# Mutations in a nanobody directed at an AraC family regulator

The target was an AraC family transcriptional regulator from Balneola sp., possibly a single domain of it.

Target sequence: MHKIENAVDILGEHITRVTTVAEWAELMGYSSADYFSKKVKTHYGCSPKEIYIQQKIKKIKECLRTSPDDIYYCIARELGFANDTALYKFVNRHTGMCIGSLKRESEKGV

Starting nanobody, numbered sequentially along the chain: DVQLVESGGGLVQPGGSLRLSCAASESIFSFYILAWYRQGPGEQRELVAVISSGGNTHYADSVKGRFTISRDNAKNMVYLLMSNLRPEDTAVYYCNRLGLSPWGQGTQVTVSS

Here is the predicted structure of the unmutated complex.
Amino acid sequence: MHKIENAVDILGEHITRVTTVAEWAELMGYSSADYFSKKVKTHYGCSPKEIYIQQKIKKIKECLRTSPDDIYYCIARELGFANDTALYKFVNRHTGMCIGSLKRESEKGV
Amino acid sequence: DVQLVESGGGLVQPGGSLRLSCAASESIFSFYILAWYRQGPGEQRELVAVISSGGNTHYADSVKGRFTISRDNAKNMVYLLMSNLRPEDTAVYYCNRLGLSPWGQGTQVTVSS
Repeated sequence: MHKIENAVDILGEHITRVTTVAEWAELMGYSSADYFSKKVKTHYGCSPKEIYIQQKIKKIKECLRTSPDDIYYCIARELGFANDTALYKFVNRHTGMCIGSLKRESEKGV
Repeated sequence: DVQLVESGGGLVQPGGSLRLSCAASESIFSFYILAWYRQGPGEQRELVAVISSGGNTHYADSVKGRFTISRDNAKNMVYLLMSNLRPEDTAVYYCNRLGLSPWGQGTQVTVSS
């Protein structure tokens, strides 16, 4: 069982595979997702979902920075989205940007 | 990606106050959960304070009532106001997105005595 302060790093290492709090909890060695969620909130002050979204956006930006524009469907599949439309909606909901704008933003940091 | 840049550290007396600043250049800054960590000599980095995208705050027990985290999304800044400083608050302070690499250089806070 991993220490709660390592939860974010471990999620990041597995972000392409982990899609639920229960999967994250299992990866951390917890038998109860509810108990894991309480430990996360107590330590970090925010919900596991909020943290997951931040990690997913970070991974999406990394993939966008290094990829041609015409492979968004492939990126969506690799990151666990059903299709490119699901990826577009996720990006817009959680950043306020369209995926093209987010890609341009990710490239400026290089 | 763009690093978060810490500033505002220095030497202060016990009981003094200091405000740390953290700057970013990313346009989605307002959507980030941001945190201050600190690392004392020979110690592991520890979480000090967290501020959510919606402005909700959370503090380690050791700093509750003495430290205040805040953010200014228009300026892409996060701050840590430290009051009633103690020698045990001496550390390098880091601004970060909840432990995500890369880490900045940090800013040194030294509380004398």

Every structure and binding outcome described here came from computation, not from experiment.

## L100→S

L100→S in CDR3 was predicted to strengthen binding over the starting design, and became the incumbent. Leucine had rested against target V8 and K58, whereas serine only grazed target D9 and K58. Meanwhile, binder F31 left target T95 and settled against the helix bearing I53, Q54 and I57. The gain may have come from that rearrangement more than from serine itself.

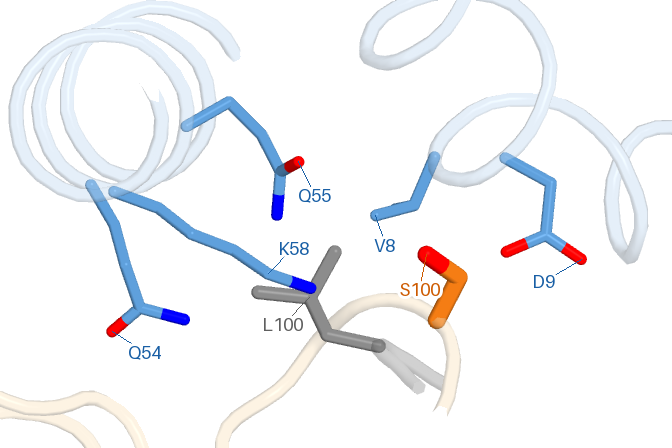
L100→S near target V8, D9 and K58, with the old side chain in gray, the new one in orange and target residues in blue. Here and below, any dashes link polar atoms that lie close in one sampled model; the discussion ignores those that don't recur across predictions.

## F31→A

F31→A in CDR1 left predicted binding about the same, so the incumbent stayed. The phenyl ring had lain against target I53, Q54, I57 and H94, while alanine merely brushed H94 and T95. The contacts did not explain why losing so much packing cost so little.

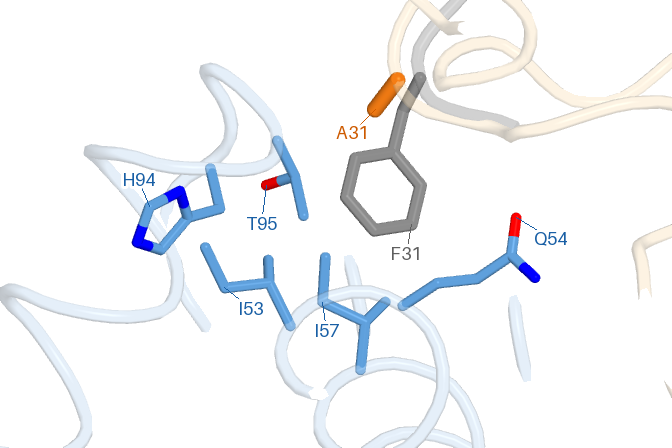
F31→A with target I53, Q54, I57, H94 and T95.

## S52→R

The CDR2 mutation S52→R was computed to be favorable and was carried forward. Serine had hardly reached target C46 and E50. Arginine lay against C46 and formed a salt bridge with E50, suggesting that a long, positively charged side chain suited this acidic site. Elsewhere, binder F31 gained a backbone hydrogen bond to target Q54, while binder S27 lost one to target E105.

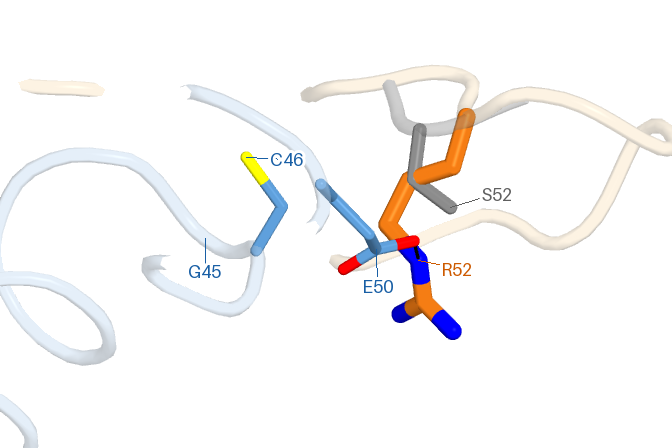
S52→R with target G45, C46 and E50.

## S27→T

With S27→T in CDR1, the nanobody was predicted to bind worse, and the mutation was dropped. The incumbent's serine made only marginal contact with target E105. Threonine formed backbone and side-chain hydrogen bonds to that glutamate, and binder E26 also pressed against it. Crowding these like charges may have offset the new bonds, although the contacts did not settle the cause.

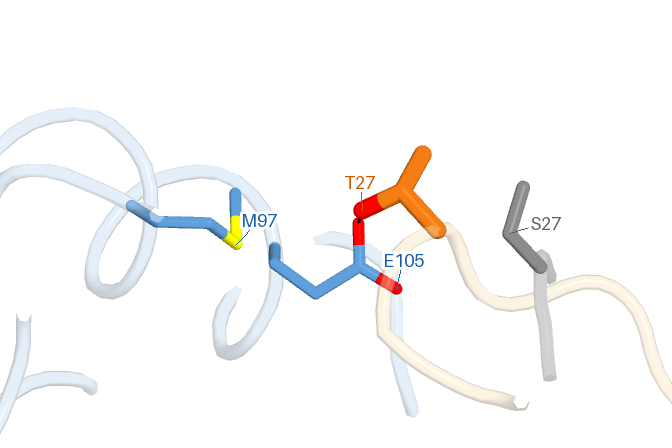
S27→T with target M97 and E105, the old binder laid onto the new pose.

## F29→Y

F29→Y in CDR1 was predicted to impair binding severely and was discarded. Phenylalanine had nestled against target M97 and E105, but tyrosine kept only a faint contact with E105. Binder F31 also lost its backbone hydrogen bond to target Q54. The added hydroxyl may have been too bulky or too polar for the ring's position beside the methionine.

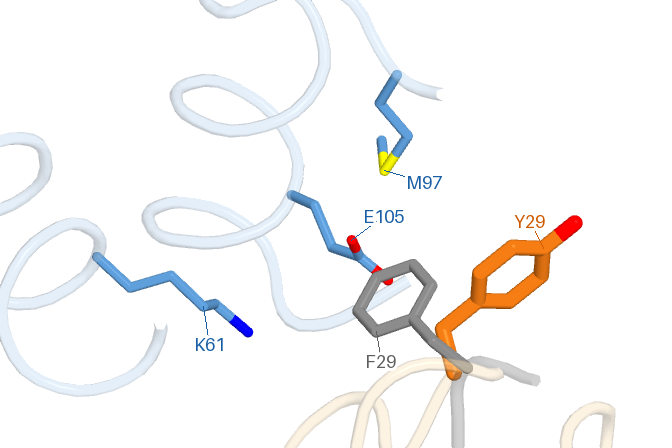
F29→Y with target K61, M97 and E105.

## Y32→D

Y32→D in CDR1 was computed to be roughly neutral and did not replace the incumbent. Tyrosine had hydrogen-bonded to target K61, whereas the shorter aspartate only skimmed target Q54. That hydrogen bond therefore appeared dispensable, at least with an acidic replacement.

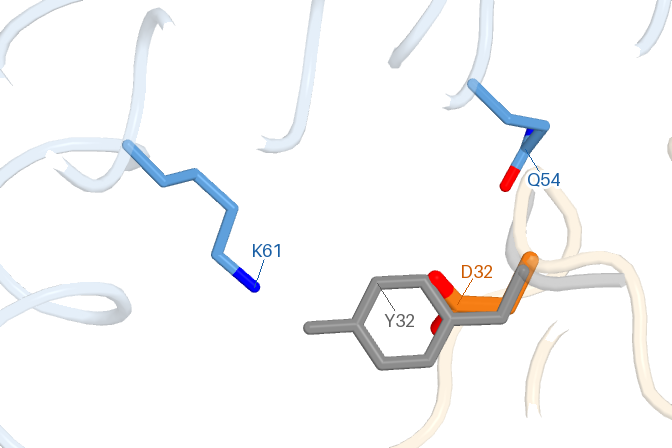
Y32→D with target Q54 and K61.

## R52→K + S100→Y

Together, R52→K + S100→Y were predicted to improve binding, giving a new incumbent. Lysine kept arginine's contact with target C46 and its salt bridge to E50, and added packing against E50. Serine at binder position 100 had by then been touching target V8; tyrosine instead lay against K58, whose long aliphatic stem can support an aromatic ring. Backbone hydrogen bonds also appeared from binder G99 to target K58 and from binder S27 to target E105. Neither mutation could be credited alone.

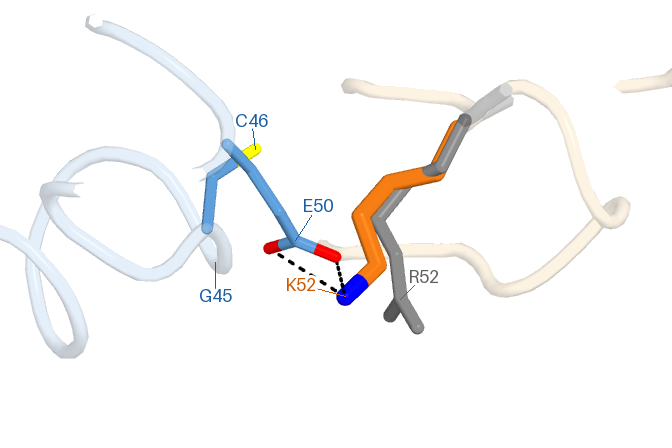
R52→K with target G45, C46 and E50.

## S27→G

S27→G was predicted to weaken binding and was not kept. In this incumbent, serine held target E105 through backbone and side-chain hydrogen bonds, while glycine scarcely met it. The salt bridge from binder D1 to target K61 disappeared too. Removing the hydroxyl and loosening the backbone may have unsettled this edge of the interface, though the earlier threonine result showed that a hydroxyl alone was not enough.

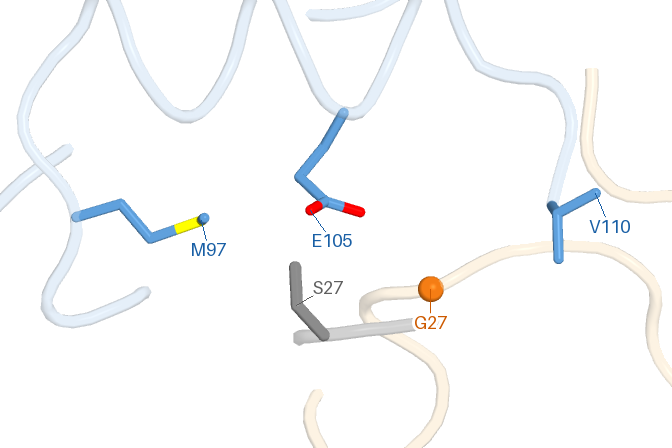
S27→G with target M97, E105 and V110.

## F31→L

F31→L was computed to be strongly unfavorable, leaving the incumbent in place. Phenylalanine had contacted target I53, Q54, I57 and H94 and made a backbone hydrogen bond to Q54. Leucine exchanged all of this for contact with target T95, while binder I28 gained packing against target K61 and E105. Since alanine had been tolerated in an earlier incumbent, lost packing was probably not the whole explanation; the branched side chain may also have fitted poorly.

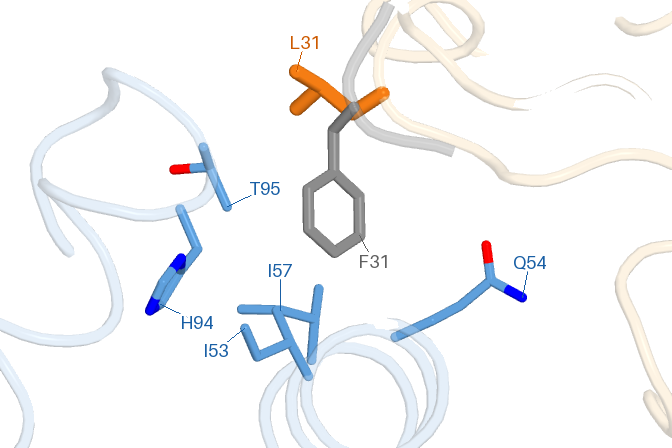
F31→L with target I53, Q54, I57, H94 and T95.

## Y100→W

Predicted binding was essentially unchanged by Y100→W, and tyrosine was retained. Both rings lay against target K58, and with tryptophan, binder I28 also reached target L102. The site seemed to accept either aromatic residue, with no evident benefit from the larger one.

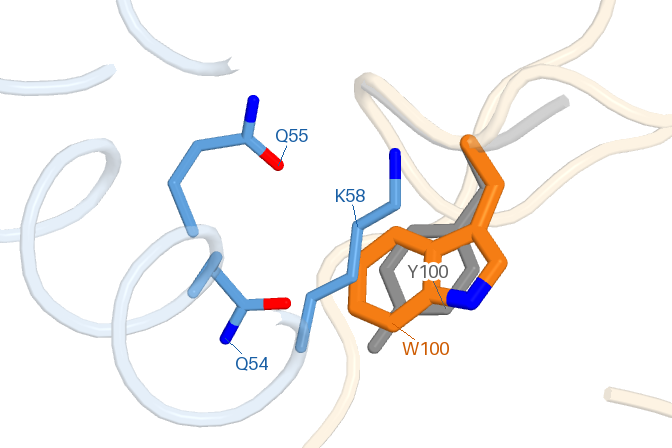
Y100→W with target Q54, Q55 and K58.

## K52→S

K52→S, which restored the starting residue, was predicted to bind worse and was set aside. Lysine's salt bridge to target E50 and its packing against C46 and E50 gave way to a glancing contact with E50. Binder F31 lost its backbone hydrogen bond to target Q54, and new contacts from binder L98 and Y100 to Q54 evidently did not compensate. This again pointed to the value of a long cationic side chain at position 52.

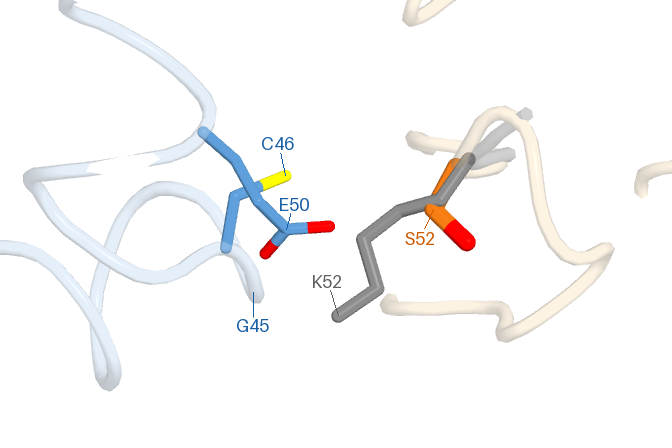
K52→S with target G45, C46 and E50.

## L98→R + G99→Y

The CDR3 pair L98→R + G99→Y was predicted to weaken binding greatly and was rejected. In the incumbent, leucine sat against target Y44 and I51, and the glycine backbone hydrogen-bonded to target K58. The mutant could not be placed on the target reliably, so its contacts were unknown. A charge on a hydrophobic patch, a bulky ring in place of glycine, or both could have been responsible.

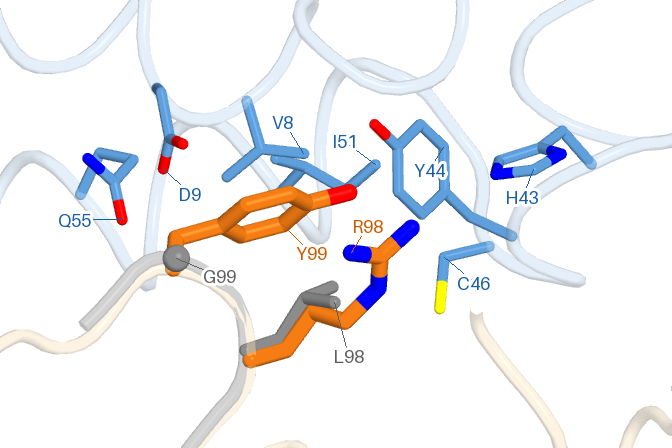
L98→R + G99→Y laid onto the earlier design's pose, near target Y44, I51 and Q55.

## F31→L + Y32→I

Combining F31→L + Y32→I was computed to be unfavorable, and neither was adopted. Leucine again traded the phenyl ring's packing for contact with target T95, although this time the backbone hydrogen bond to target Q54 survived. Isoleucine lost tyrosine's hydrogen bond to target K61 and only brushed Q54. The D1 salt bridge to target K61 and the S27 backbone bond to target E105 were also lost. The decline was milder than with F31→L alone, so isoleucine may have partly cushioned it.

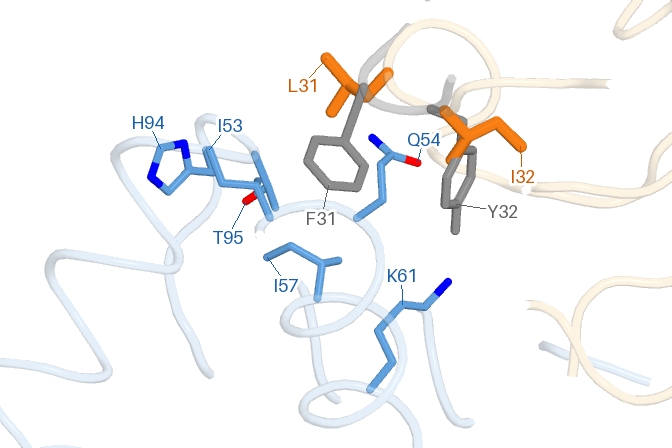
F31→L + Y32→I with target I53, Q54, I57, K61, H94 and T95.

## F31→S

F31→S was predicted to impair binding, so phenylalanine remained. Serine gave up the ring's packing and the backbone hydrogen bond to target Q54, making only slight contact with target H94 and T95. Alanine had made similar contacts without penalty, but in an incumbent that lacked the Q54 bond. The difference could have reflected either that context or serine's polarity near the target's isoleucines.

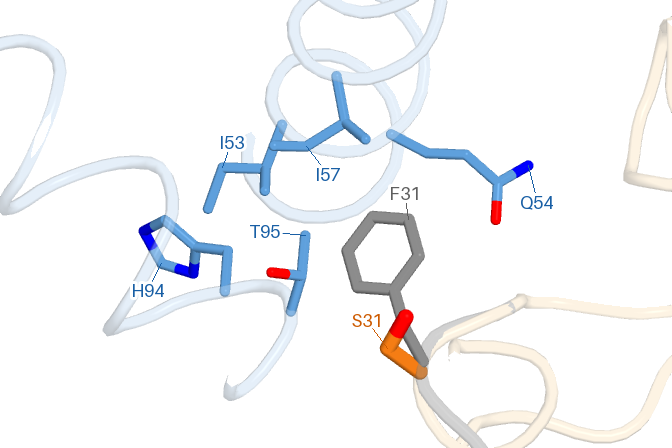
F31→S with target I53, Q54, I57, H94 and T95.

## Y32→H

The design carrying Y32→H was predicted to bind worse and was not pursued. Histidine lost the hydrogen bond to target K61 and lay just within reach of Q54. The binder's pose shifted, giving V50 and K52 new contacts with target G45 but breaking the D1 salt bridge to target K61 and the S27 backbone bond to target E105. Aspartate had lost the same tyrosine bond without penalty, so the wider shift was the likelier cause.

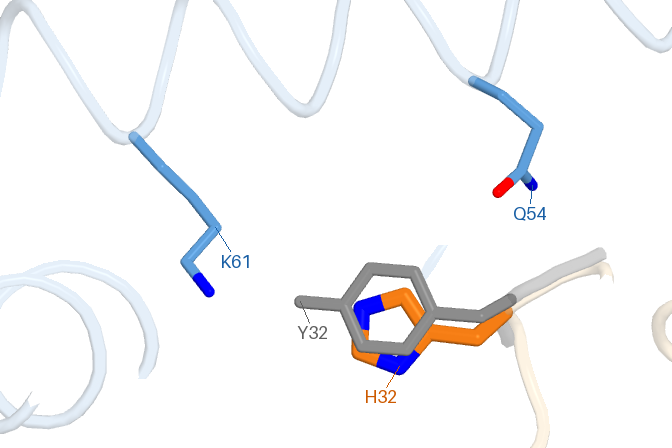
Y32→H with target Q54 and K61.

## L98→M

L98→M was computed to be highly unfavorable and was abandoned. Methionine left leucine's site against target Y44 and I51 for target C46, and the binder moved. Binder Y100 reached target Q55 and binder S101 hydrogen-bonded to target D9, but the D1 salt bridge and the S27 backbone bond were lost. Because methionine is also nonpolar, leucine's branched shape appeared to matter as well as its hydrophobicity.

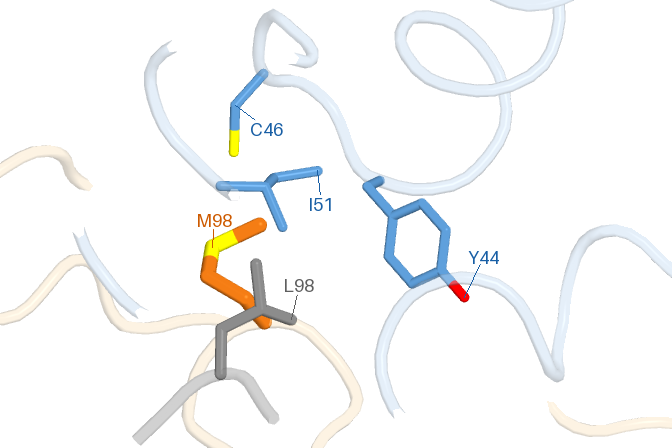
L98→M with target Y44, C46 and I51.

## K52→G

K52→G was predicted to impair binding sharply, and the incumbent stood. Glycine had no side chain to replace lysine's packing against target C46 or its salt bridge to E50, and no dependable binding pose emerged. The penalty exceeded that for serine, perhaps because glycine also made CDR2 more flexible.

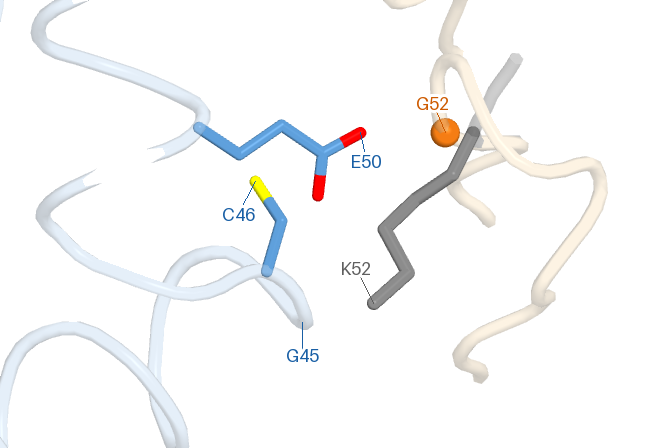
K52→G with target G45, C46 and E50.

## Final design

The best design came from R52→K + S100→Y and differed from the start by S52→K + L100→Y. It was predicted to bind far better than the starting nanobody, with a confidently modelled interface.

Final sequence: DVQLVESGGGLVQPGGSLRLSCAASESIFSFYILAWYRQGPGEQRELVAVIKSGGNTHYADSVKGRFTISRDNAKNMVYLLMSNLRPEDTAVYYCNRLGYSPWGQGTQVTVSS

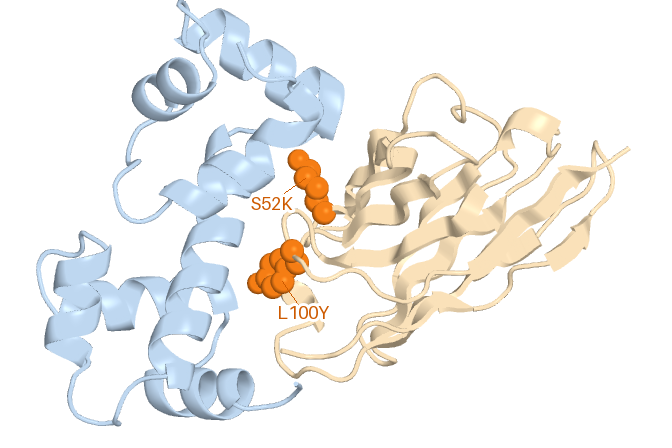
The final complex, with the target in pale blue, the binder in pale orange and the side chains that differ from the start as orange spheres.

## What the predictions favor for this target

The predictions favored a long, positively charged side chain, lysine or arginine, at binder position 52 to pair with target E50 and cover C46. They also favored leucine at 98 against target Y44 and I51. Glycine at 99 offered a backbone hydrogen bond to target K58, but was never varied alone. At 100, tyrosine and tryptophan served about equally against K58, and serine had outperformed leucine.

In CDR1, the predictions favored phenylalanine at 29 beside target M97, serine at 27 beside target E105, and phenylalanine at 31 across target I53, Q54, I57 and H94, although alanine at 31 was tolerated earlier. Position 32 accepted tyrosine or aspartate. Binder D1 and E26 formed salt bridges to target K61, I28 met T95 and M97, I33 met C46, E50 and Q54, and L47 and H58 covered the region around Y44, but these positions went untested.

The computed outcomes argued against serine or glycine at 52, methionine at 98, arginine at 98 combined with tyrosine at 99, tyrosine at 29, leucine or serine at 31, histidine at 32, and threonine or glycine at 27. Even conservative substitutions could be costly, and new contacts did not by themselves mean stronger predicted binding.